Scientist: The target is a bacterial Activator of Hsp90 ATPase homologue 1/2-like C-terminal domain-containing protein.

Target sequence: MTTEKITILTAVNAKIEKVWQYYNQAQHIIHWNFATDEWCCPKVETDFIEGGKYLARMEAKDGSFGFDFEAVFDEIREPEWVAYTMGDGPRAEIEFREEGEKTVVKISFDPDQSHSREMQRDGWQAILNNFKKYAETH

Starting minibinder: GKESVLYFFKTARKKLEEKGILGKATSSFLQNIMFEAVIVKKNQDSEKTIEKKAEKFIEEYLAQ

The predicted pose of the binder on its target:
């Protein structure tokens, strides 16, 4: 089935207001939005409103490869929910739920049907784990 | 390690150029190239294995 989403999550030891800001603001995103140390995210431009555009520049640190990750925000319900559609059609949904002193961040996304679901889950989870580390140490 | 990841990126870029789709490839596909490099690094794949992976990855994209 082409619409089955992959869901990942993490629990961040911070309150929802901080987690929301650090996930969605460009000056924070550039510090965590990559899956391995060989990549970096040197630039993020975000018009953080429904219908606004999101662009993250992704580059291998040695300059061998790079691309622009592009999306349009579908829904923004601060501080609980963000959804966007990537330029090629897949949708991602991010839920923020405060539980005591922690915030659970859950991401559900449309996978590329041509490639391993496990690789995609691990890649998105690696980025989310970087976010957790960033939010808990800054 | 790091050299394997760099070889994967260079090989993938070359094959995308050969197919004339480098500027047309979707964000999801390009992100998946980044994700596959995670596996290449962890497995310490040889250049031969990397070449096979890059070719298969692109052919799977083109077949959809």
């Amino acid at each position: 089935m082409t619409t089955e989403k992959i869901t990942i999550l993490t629990a961040v030891n911070a309150k929802i207001e901080k987690v929301w800001q650090y996930y969605n603001q460009a000056q924070h995103i550039i510090h965590w939005n990559f899956a391995t140390d060989e990549w970096c995210c040197p630039k993020v431009e975000t018009d953080f409103i429904e219908g606004g555009k999101y662009l993250a520049r992704m580059e291998a640190k040695d300059g061998s490869f790079g691309f622009d990750f592009e999306a349009v925000f579908d829904e923004i319900r601060e501080p609980e929910w963000v959804a966007y559609t990537m330029g090629d059609g897949p949708r991602a949904e991010i839920e923020f739920r405060e539980e005591g002193e922690k915030t659970v961040v859950k991401i559900s996304f449309d996978p590329d049907q041509s490639h391993s679901r496990e690789m995609q889950r691990d890649g998105w989870q690696a980025i989310l784990n970087n976010f957790k580390k960033y939010a808990e140490t800054h | 390690g790091k050299e394997s990841v760099l070889y994967f990126f260079k090989t993938a870029r070359k094959k995308l150029e050969e197919k004339g789709i480098l500027g047309k490839a979707t964000s999801s596909f390009l992100q998946n190239i980044m994700f596959e490099a995670v596996i290449v690094k962890k497995n310490q794949d040889s250049e031969k294995t990397i070449e096979k992976k890059a070719e298969k990855f692109i052919e799977e994209y083109l077949a959809q």

All structures and binding outcomes here are computed predictions, not measurements.

The first mutant combines F9R and L16H. Binder Phe9 touches target Trp39 and Ala60, and Leu16 touches target Phe65. Is this an improvement or a regression?

Colleague: A large predicted regression, with no reliable pose. Polar replacements probably suit this hydrophobic patch poorly. The starting design remains our template, the best so far.

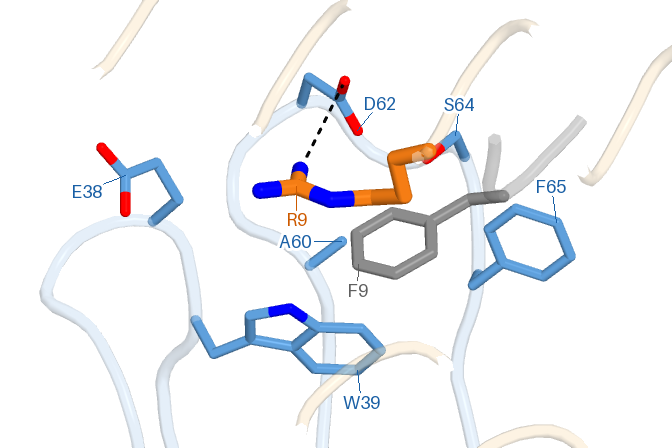
F9R near target Trp39 and Ala60, with the old side chain gray, the new one orange and target residues blue. Here and below, any dashes link polar atoms that lie close in one sampled model; the text follows the consensus of the predictions, so the two can differ.

Scientist: Binder Met34 meets target Trp39 and Met58, while Lys41 salt-bridges target Glu38. Is M34W with K41Y stronger, weaker or unchanged?

Colleague: Weaker, by prediction. Trp34 keeps both partners, but Tyr41 only grazes Glu38, so the lost charge pair may contribute.

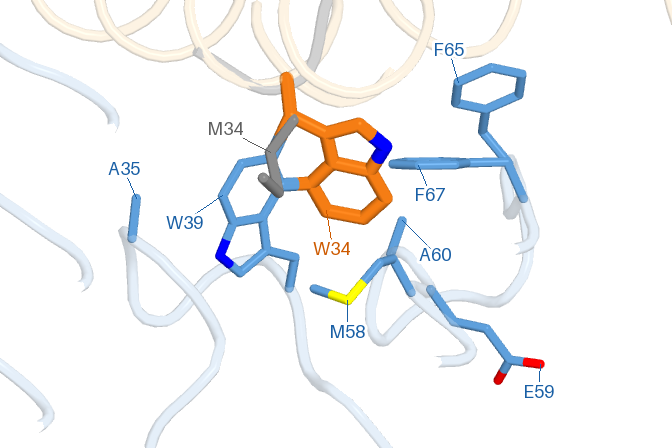
M34W beside target Trp39 and Met58.

Scientist: Is L16V, shortening the leucine against target Phe65, a gain or a loss?

Colleague: A large predicted gain, and the new template. Val16 has no stable target contact. Binder Phe9 gains target Glu38 and Asn32 hydrogen-bonds target His115, while Ser28 loses its bonds to target Asp88. The binder may settle differently, though the contacts don't clearly explain the gain.

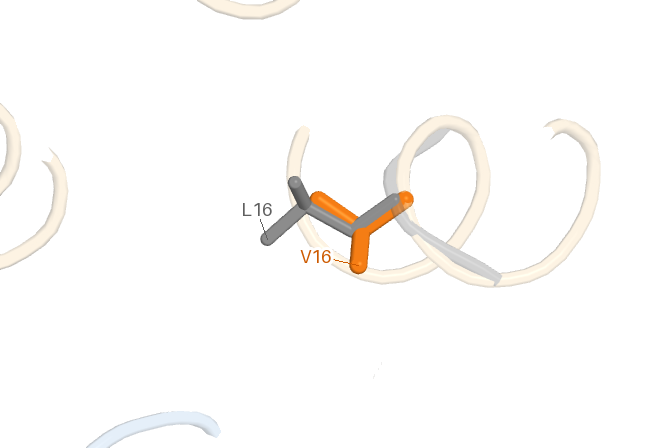
L16V, with the old binder overlaid on the new pose.

Scientist: Binder Phe9 now touches target Glu38, Trp39 and Ala60, and Phe35 touches target Met119, Gly123 and Trp124. Does F9L with F35M reduce affinity?

Colleague: No, predicted affinity seems steady, and the template stays. Leu9 meets target Trp39 and Phe65, while Met35 loses Trp124. Their effects might offset each other.

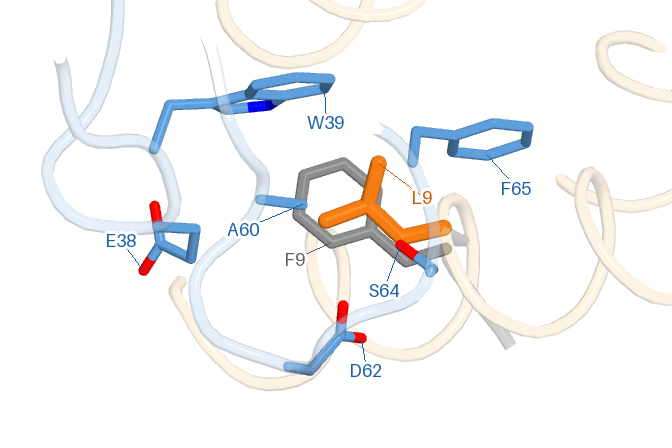
F9L near target Trp39 and Phe65.

Scientist: Binder Ile33 rests on target Phe65, and Val38 on target Ala35, Thr36, Asp122 and Ala126. Does I33F with V38Q improve on the template?

Colleague: It regresses sharply in the prediction. Phe33 retains Phe65, but Gln38 keeps only Thr36. That niche may prefer a compact, nonpolar residue.

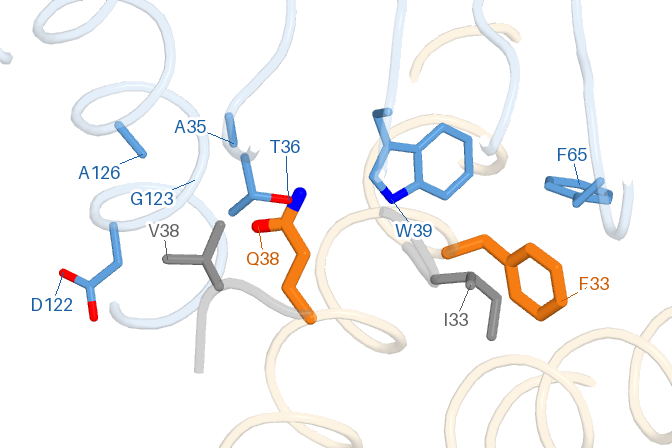
V38Q and I33F near target Ala35, Thr36 and Phe65.

Scientist: How would you classify I33W with M34W? Ile33 contacts target Phe65, and Met34 contacts target Ala35, Trp39, Met58 and Phe67.

Colleague: As a much weaker predicted binder, without a dependable pose. Two tryptophans probably overcrowd the interface.

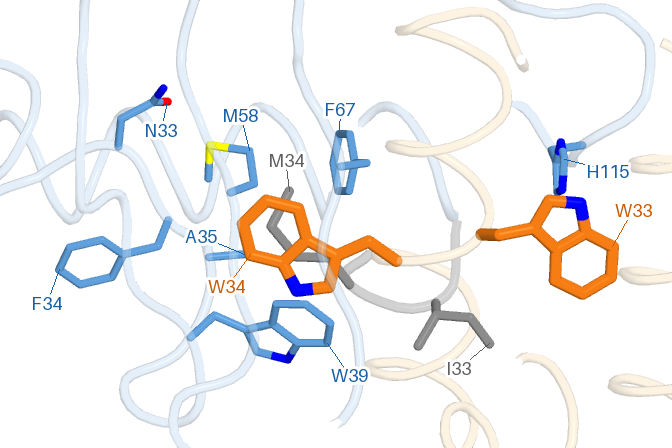
M34W and I33W near target Trp39, Met58 and Phe67.

Scientist: F9I with L30W changes the ring on target Glu38, Trp39 and Ala60, and the leucine on target Phe65 and Phe67. Gain or loss?

Colleague: A predicted loss. Ile9 drops Glu38, while Trp30 keeps both partners. Either shape may fit less well despite remaining hydrophobic.

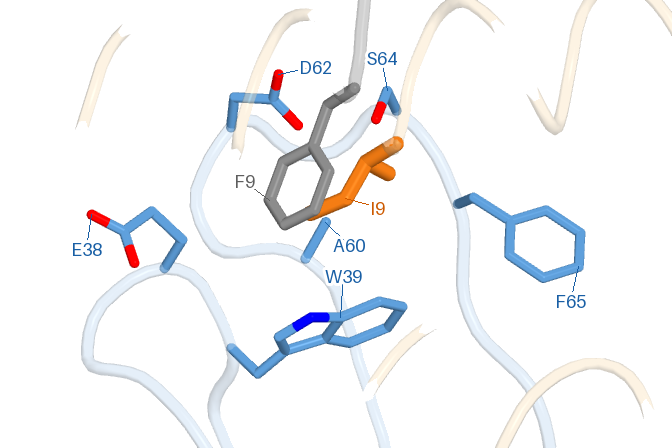
F9I beside target Trp39 and Ala60.

Scientist: Does F9E with E60A lower affinity? Binder Phe9 has those same partners, and Glu60 has no consistent target contact.

Colleague: Yes, predicted affinity falls steeply. Glu9 hydrogen-bonds target Trp39 but lies near target Asp62, suggesting charge repulsion. The binder's new Ala60 touches target Ser114.

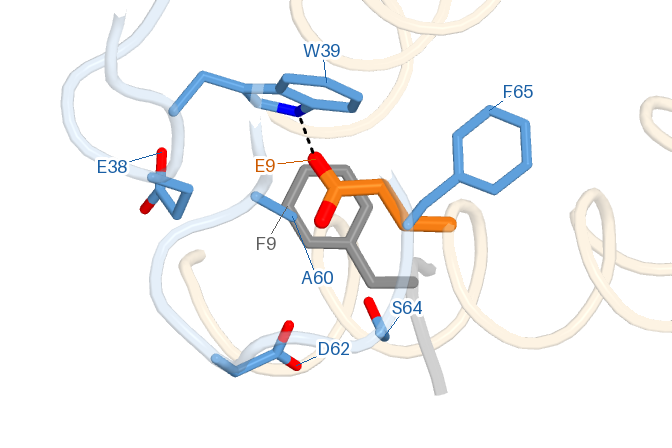
F9E near target Trp39 and Asp62.

Scientist: V5A trims a first-helix valine lying against target Glu38. Improvement or regression?

Colleague: A large modelled regression. Ala5 still touches Glu38, but binder Ala12 loses target Phe65 and Asn32 loses target His115. Valine's bulk may help position the binder.

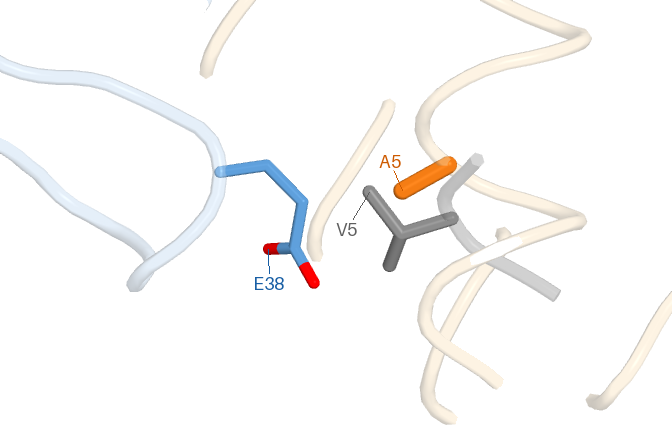
V5A beside target Glu38.

Scientist: On the second helix, Ser28 grazes target Asp112, while Asn32 hydrogen-bonds target His115 and touches Met119. Is S28R with N32S stronger, weaker or unchanged?

Colleague: Predicted stronger, so both mutations enter the template. Ser32 keeps those contacts, and Arg28 forms salt bridges with target Asp88 and Asp112. Complementing that acidic patch plausibly helps, though neither mutation is isolated.

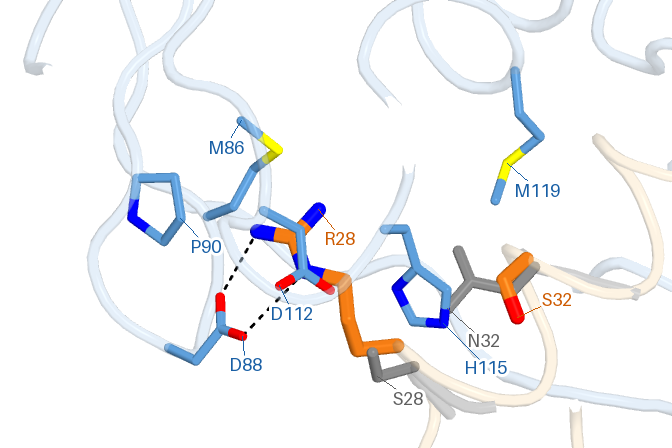
N32S and S28R near target Asp88, Asp112 and His115.

Scientist: Binder Arg13 touches target Ser64 and Phe65, bonding to the former's backbone. Ser27 touches target Phe67 and bonds to Asp68's backbone. Is R13Q with S27K a gain or a loss?

Colleague: A computed loss. Gln13 preserves its contacts, while Lys27 gains a salt bridge to target Glu70 but loses Phe67 and the backbone hydrogen bond. Serine's close fit may matter more.

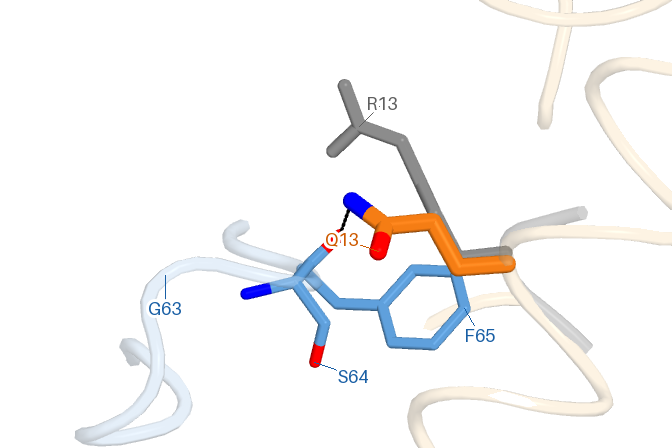
R13Q beside target Ser64 and Phe65.

Scientist: Binder Ser32 hydrogen-bonds target His115 and touches Met119. Does S32D reduce affinity?

Colleague: Yes, predicted affinity decreases. Asp32 keeps these contacts, so they don't explain it. Partly burying a charge may be costly.

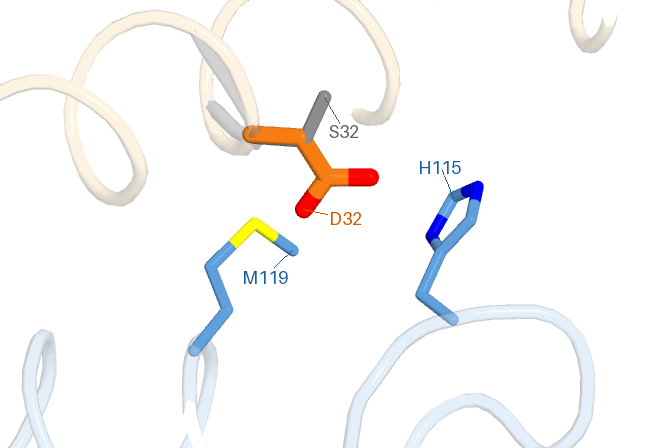
S32D beside target His115 and Met119.

Scientist: Binder Met34 sits against target Ala35, Trp39, Met58 and Phe67, and Phe35 against target Met119, Gly123 and Trp124. How does M34R with F35Y compare with the template?

Colleague: It is a major predicted regression, with no trustworthy pose. These largely nonpolar sites probably resist the added charge, the hydroxyl, or both.

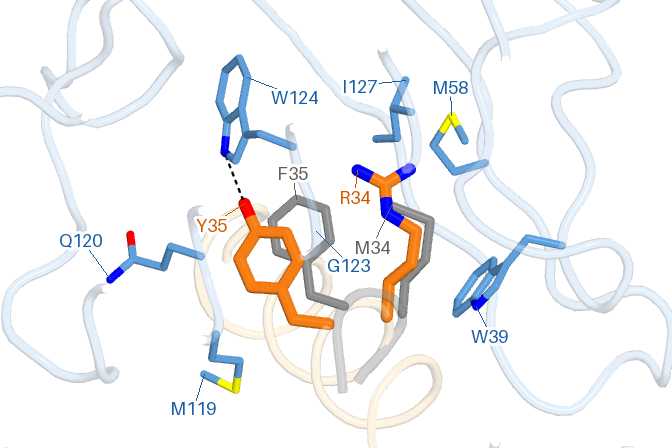
F35Y and M34R among target Trp39, Met58 and Trp124.

Scientist: Binder Ala12 and Ile33 both touch target Phe65. Where does A12R with I33M fall: stronger, weaker or unchanged?

Colleague: Much weaker, as modelled. Both keep Phe65 and Met33 adds target Trp39, but binder Ser32 loses its hydrogen bond to target His115. Longer side chains may shift the binder.

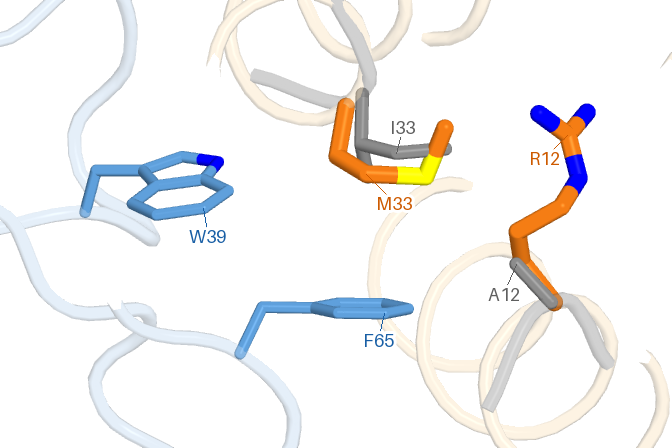
I33M and A12R near target Trp39 and Phe65.

Scientist: F35N replaces the ring against target Met119, Gly123 and Trp124. Gain or loss?

Colleague: A predicted loss. Asn35 no longer reaches Trp124, and binder Ser32 again loses its hydrogen bond. A small polar residue probably underfills this site.

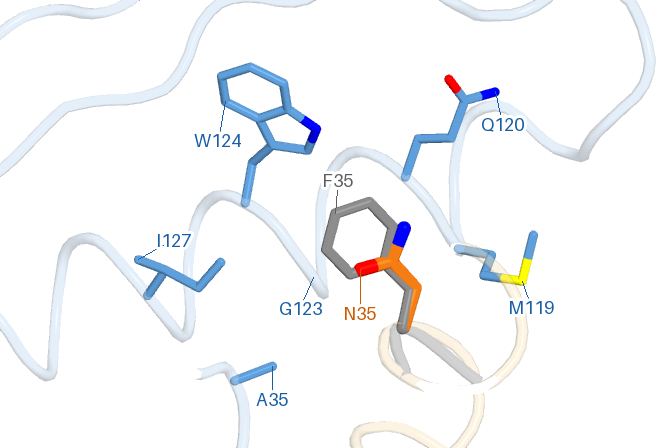
F35N near target Met119, Gly123 and Trp124.

Scientist: Does F35M alone, replacing that same ring, reduce affinity?

Colleague: Yes, modelled affinity drops. Met35 touches target Met119, Gln120 and Gly123 but also misses Trp124, suggesting that hydrophobicity alone cannot replace aromatic packing. Its earlier neutral result came with F9L, on another template.

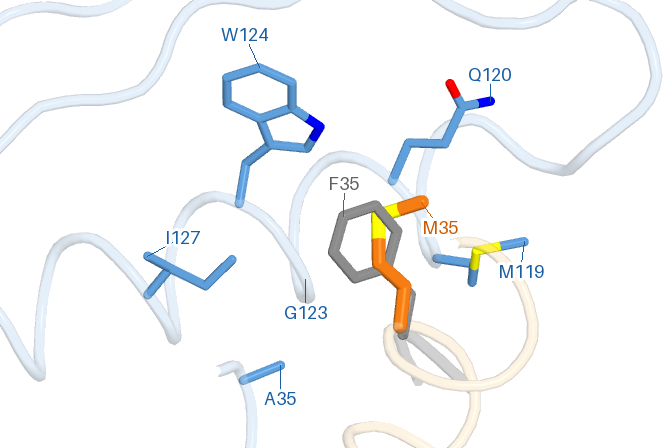
F35M near target Met119, Gln120 and Trp124.

Scientist: Binder Val16 just brushes target Phe65, and Lys42 salt-bridges target Asp122. Is V16L with K42R an improvement or a regression?

Colleague: A predicted improvement, and both carry forward. Arg42 keeps the bridge, while binder Leu16 and Phe9 now lean on Phe65. Since valine was strongly favored earlier, arginine may supply the benefit, or the preference at 16 may depend on the template.

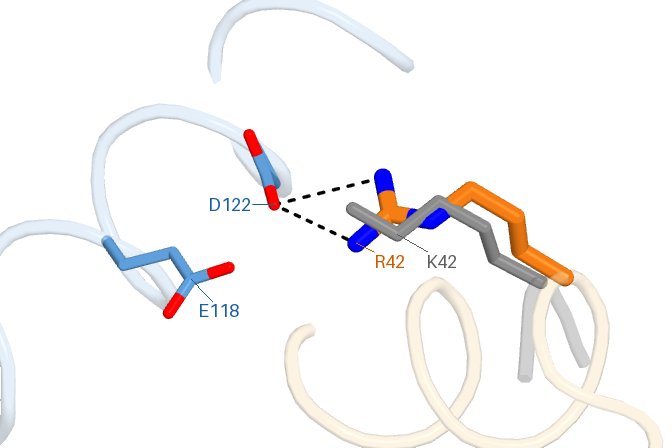
K42R near target Glu118 and Asp122.

Scientist: Binder Ser32 still bonds to target His115 and touches Met119, which binder Phe57 also touches from the third helix. Is S32F with F57L stronger, weaker or unchanged?

Colleague: Stronger by prediction, making it the template. Phe32 gives up the hydrogen bond but spreads over target Asp112, His115, Met119 and Gln120. Binder Leu57 and Phe29 contact His115, and binder Glu60 hydrogen-bonds it. Broader packing probably helps, though the mutations' contributions cannot be separated.

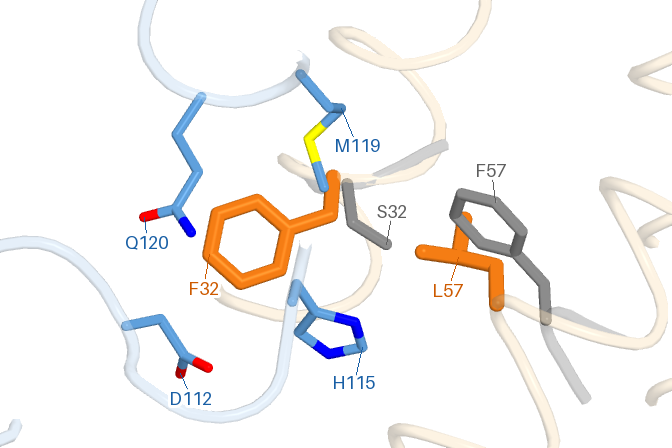
S32F and F57L around target His115 and Met119.

Scientist: R13E reverses the charge of the arginine touching target Ser64 and Phe65. Gain or loss?

Colleague: Seemingly a wash for predicted binding, so the template stays. Glu13 touches Ser64 but loses the backbone bond and Phe65, suggesting that those arginine contacts contribute little.

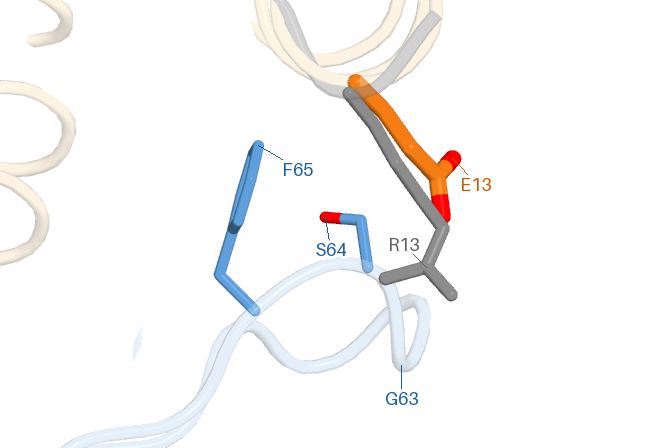
R13E beside target Ser64 and Phe65.

Scientist: Which design is best overall?

Colleague: The one carrying S28R, N32F, K42R and F57L, with Leu16 restored. Its predicted binding is far better than the start's, with a confidently modelled interface.

Final sequence: GKESVLYFFKTARKKLEEKGILGKATSRFLQFIMFEAVIVKRNQDSEKTIEKKAEKLIEEYLAQ

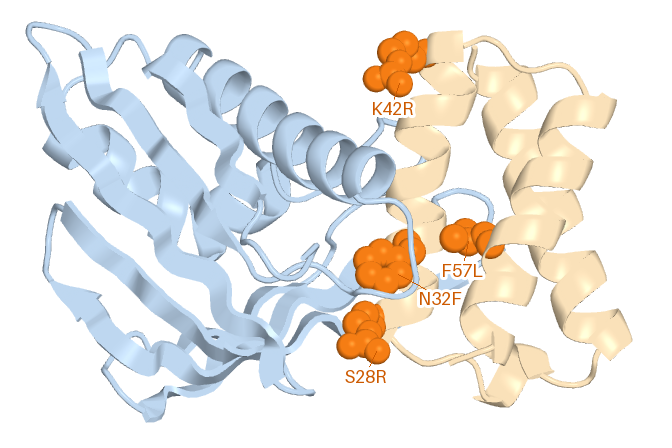
The final complex, with the target pale blue, the binder pale orange and side chains differing from the start as orange spheres.

Scientist: What does this target want from a binder?

Colleague: The predictions favor nonpolar coverage of target Trp39, Met58, Phe65 and Phe67 by binder Phe9, Leu30, Ile33 and Met34, flanked by valines at 5 and 38. They favor binder Phe35 against target Trp124, and Phe32 with Leu57 around target His115. At the edges, the preferred design has Ser27 bonding to the target backbone, and Arg28, Lys41 and Arg42 pairing with acidic target residues. Position 13 appears tolerant, and the best choice at 16 is unsettled.

The predictions argue against alanine at 5, aspartate at 32 and losing the ring at 35. With less certainty, because the mutations come in pairs, they also disfavor charge at 9 or 34 and larger side chains at 12, 27, 30, 33, 34 or 38.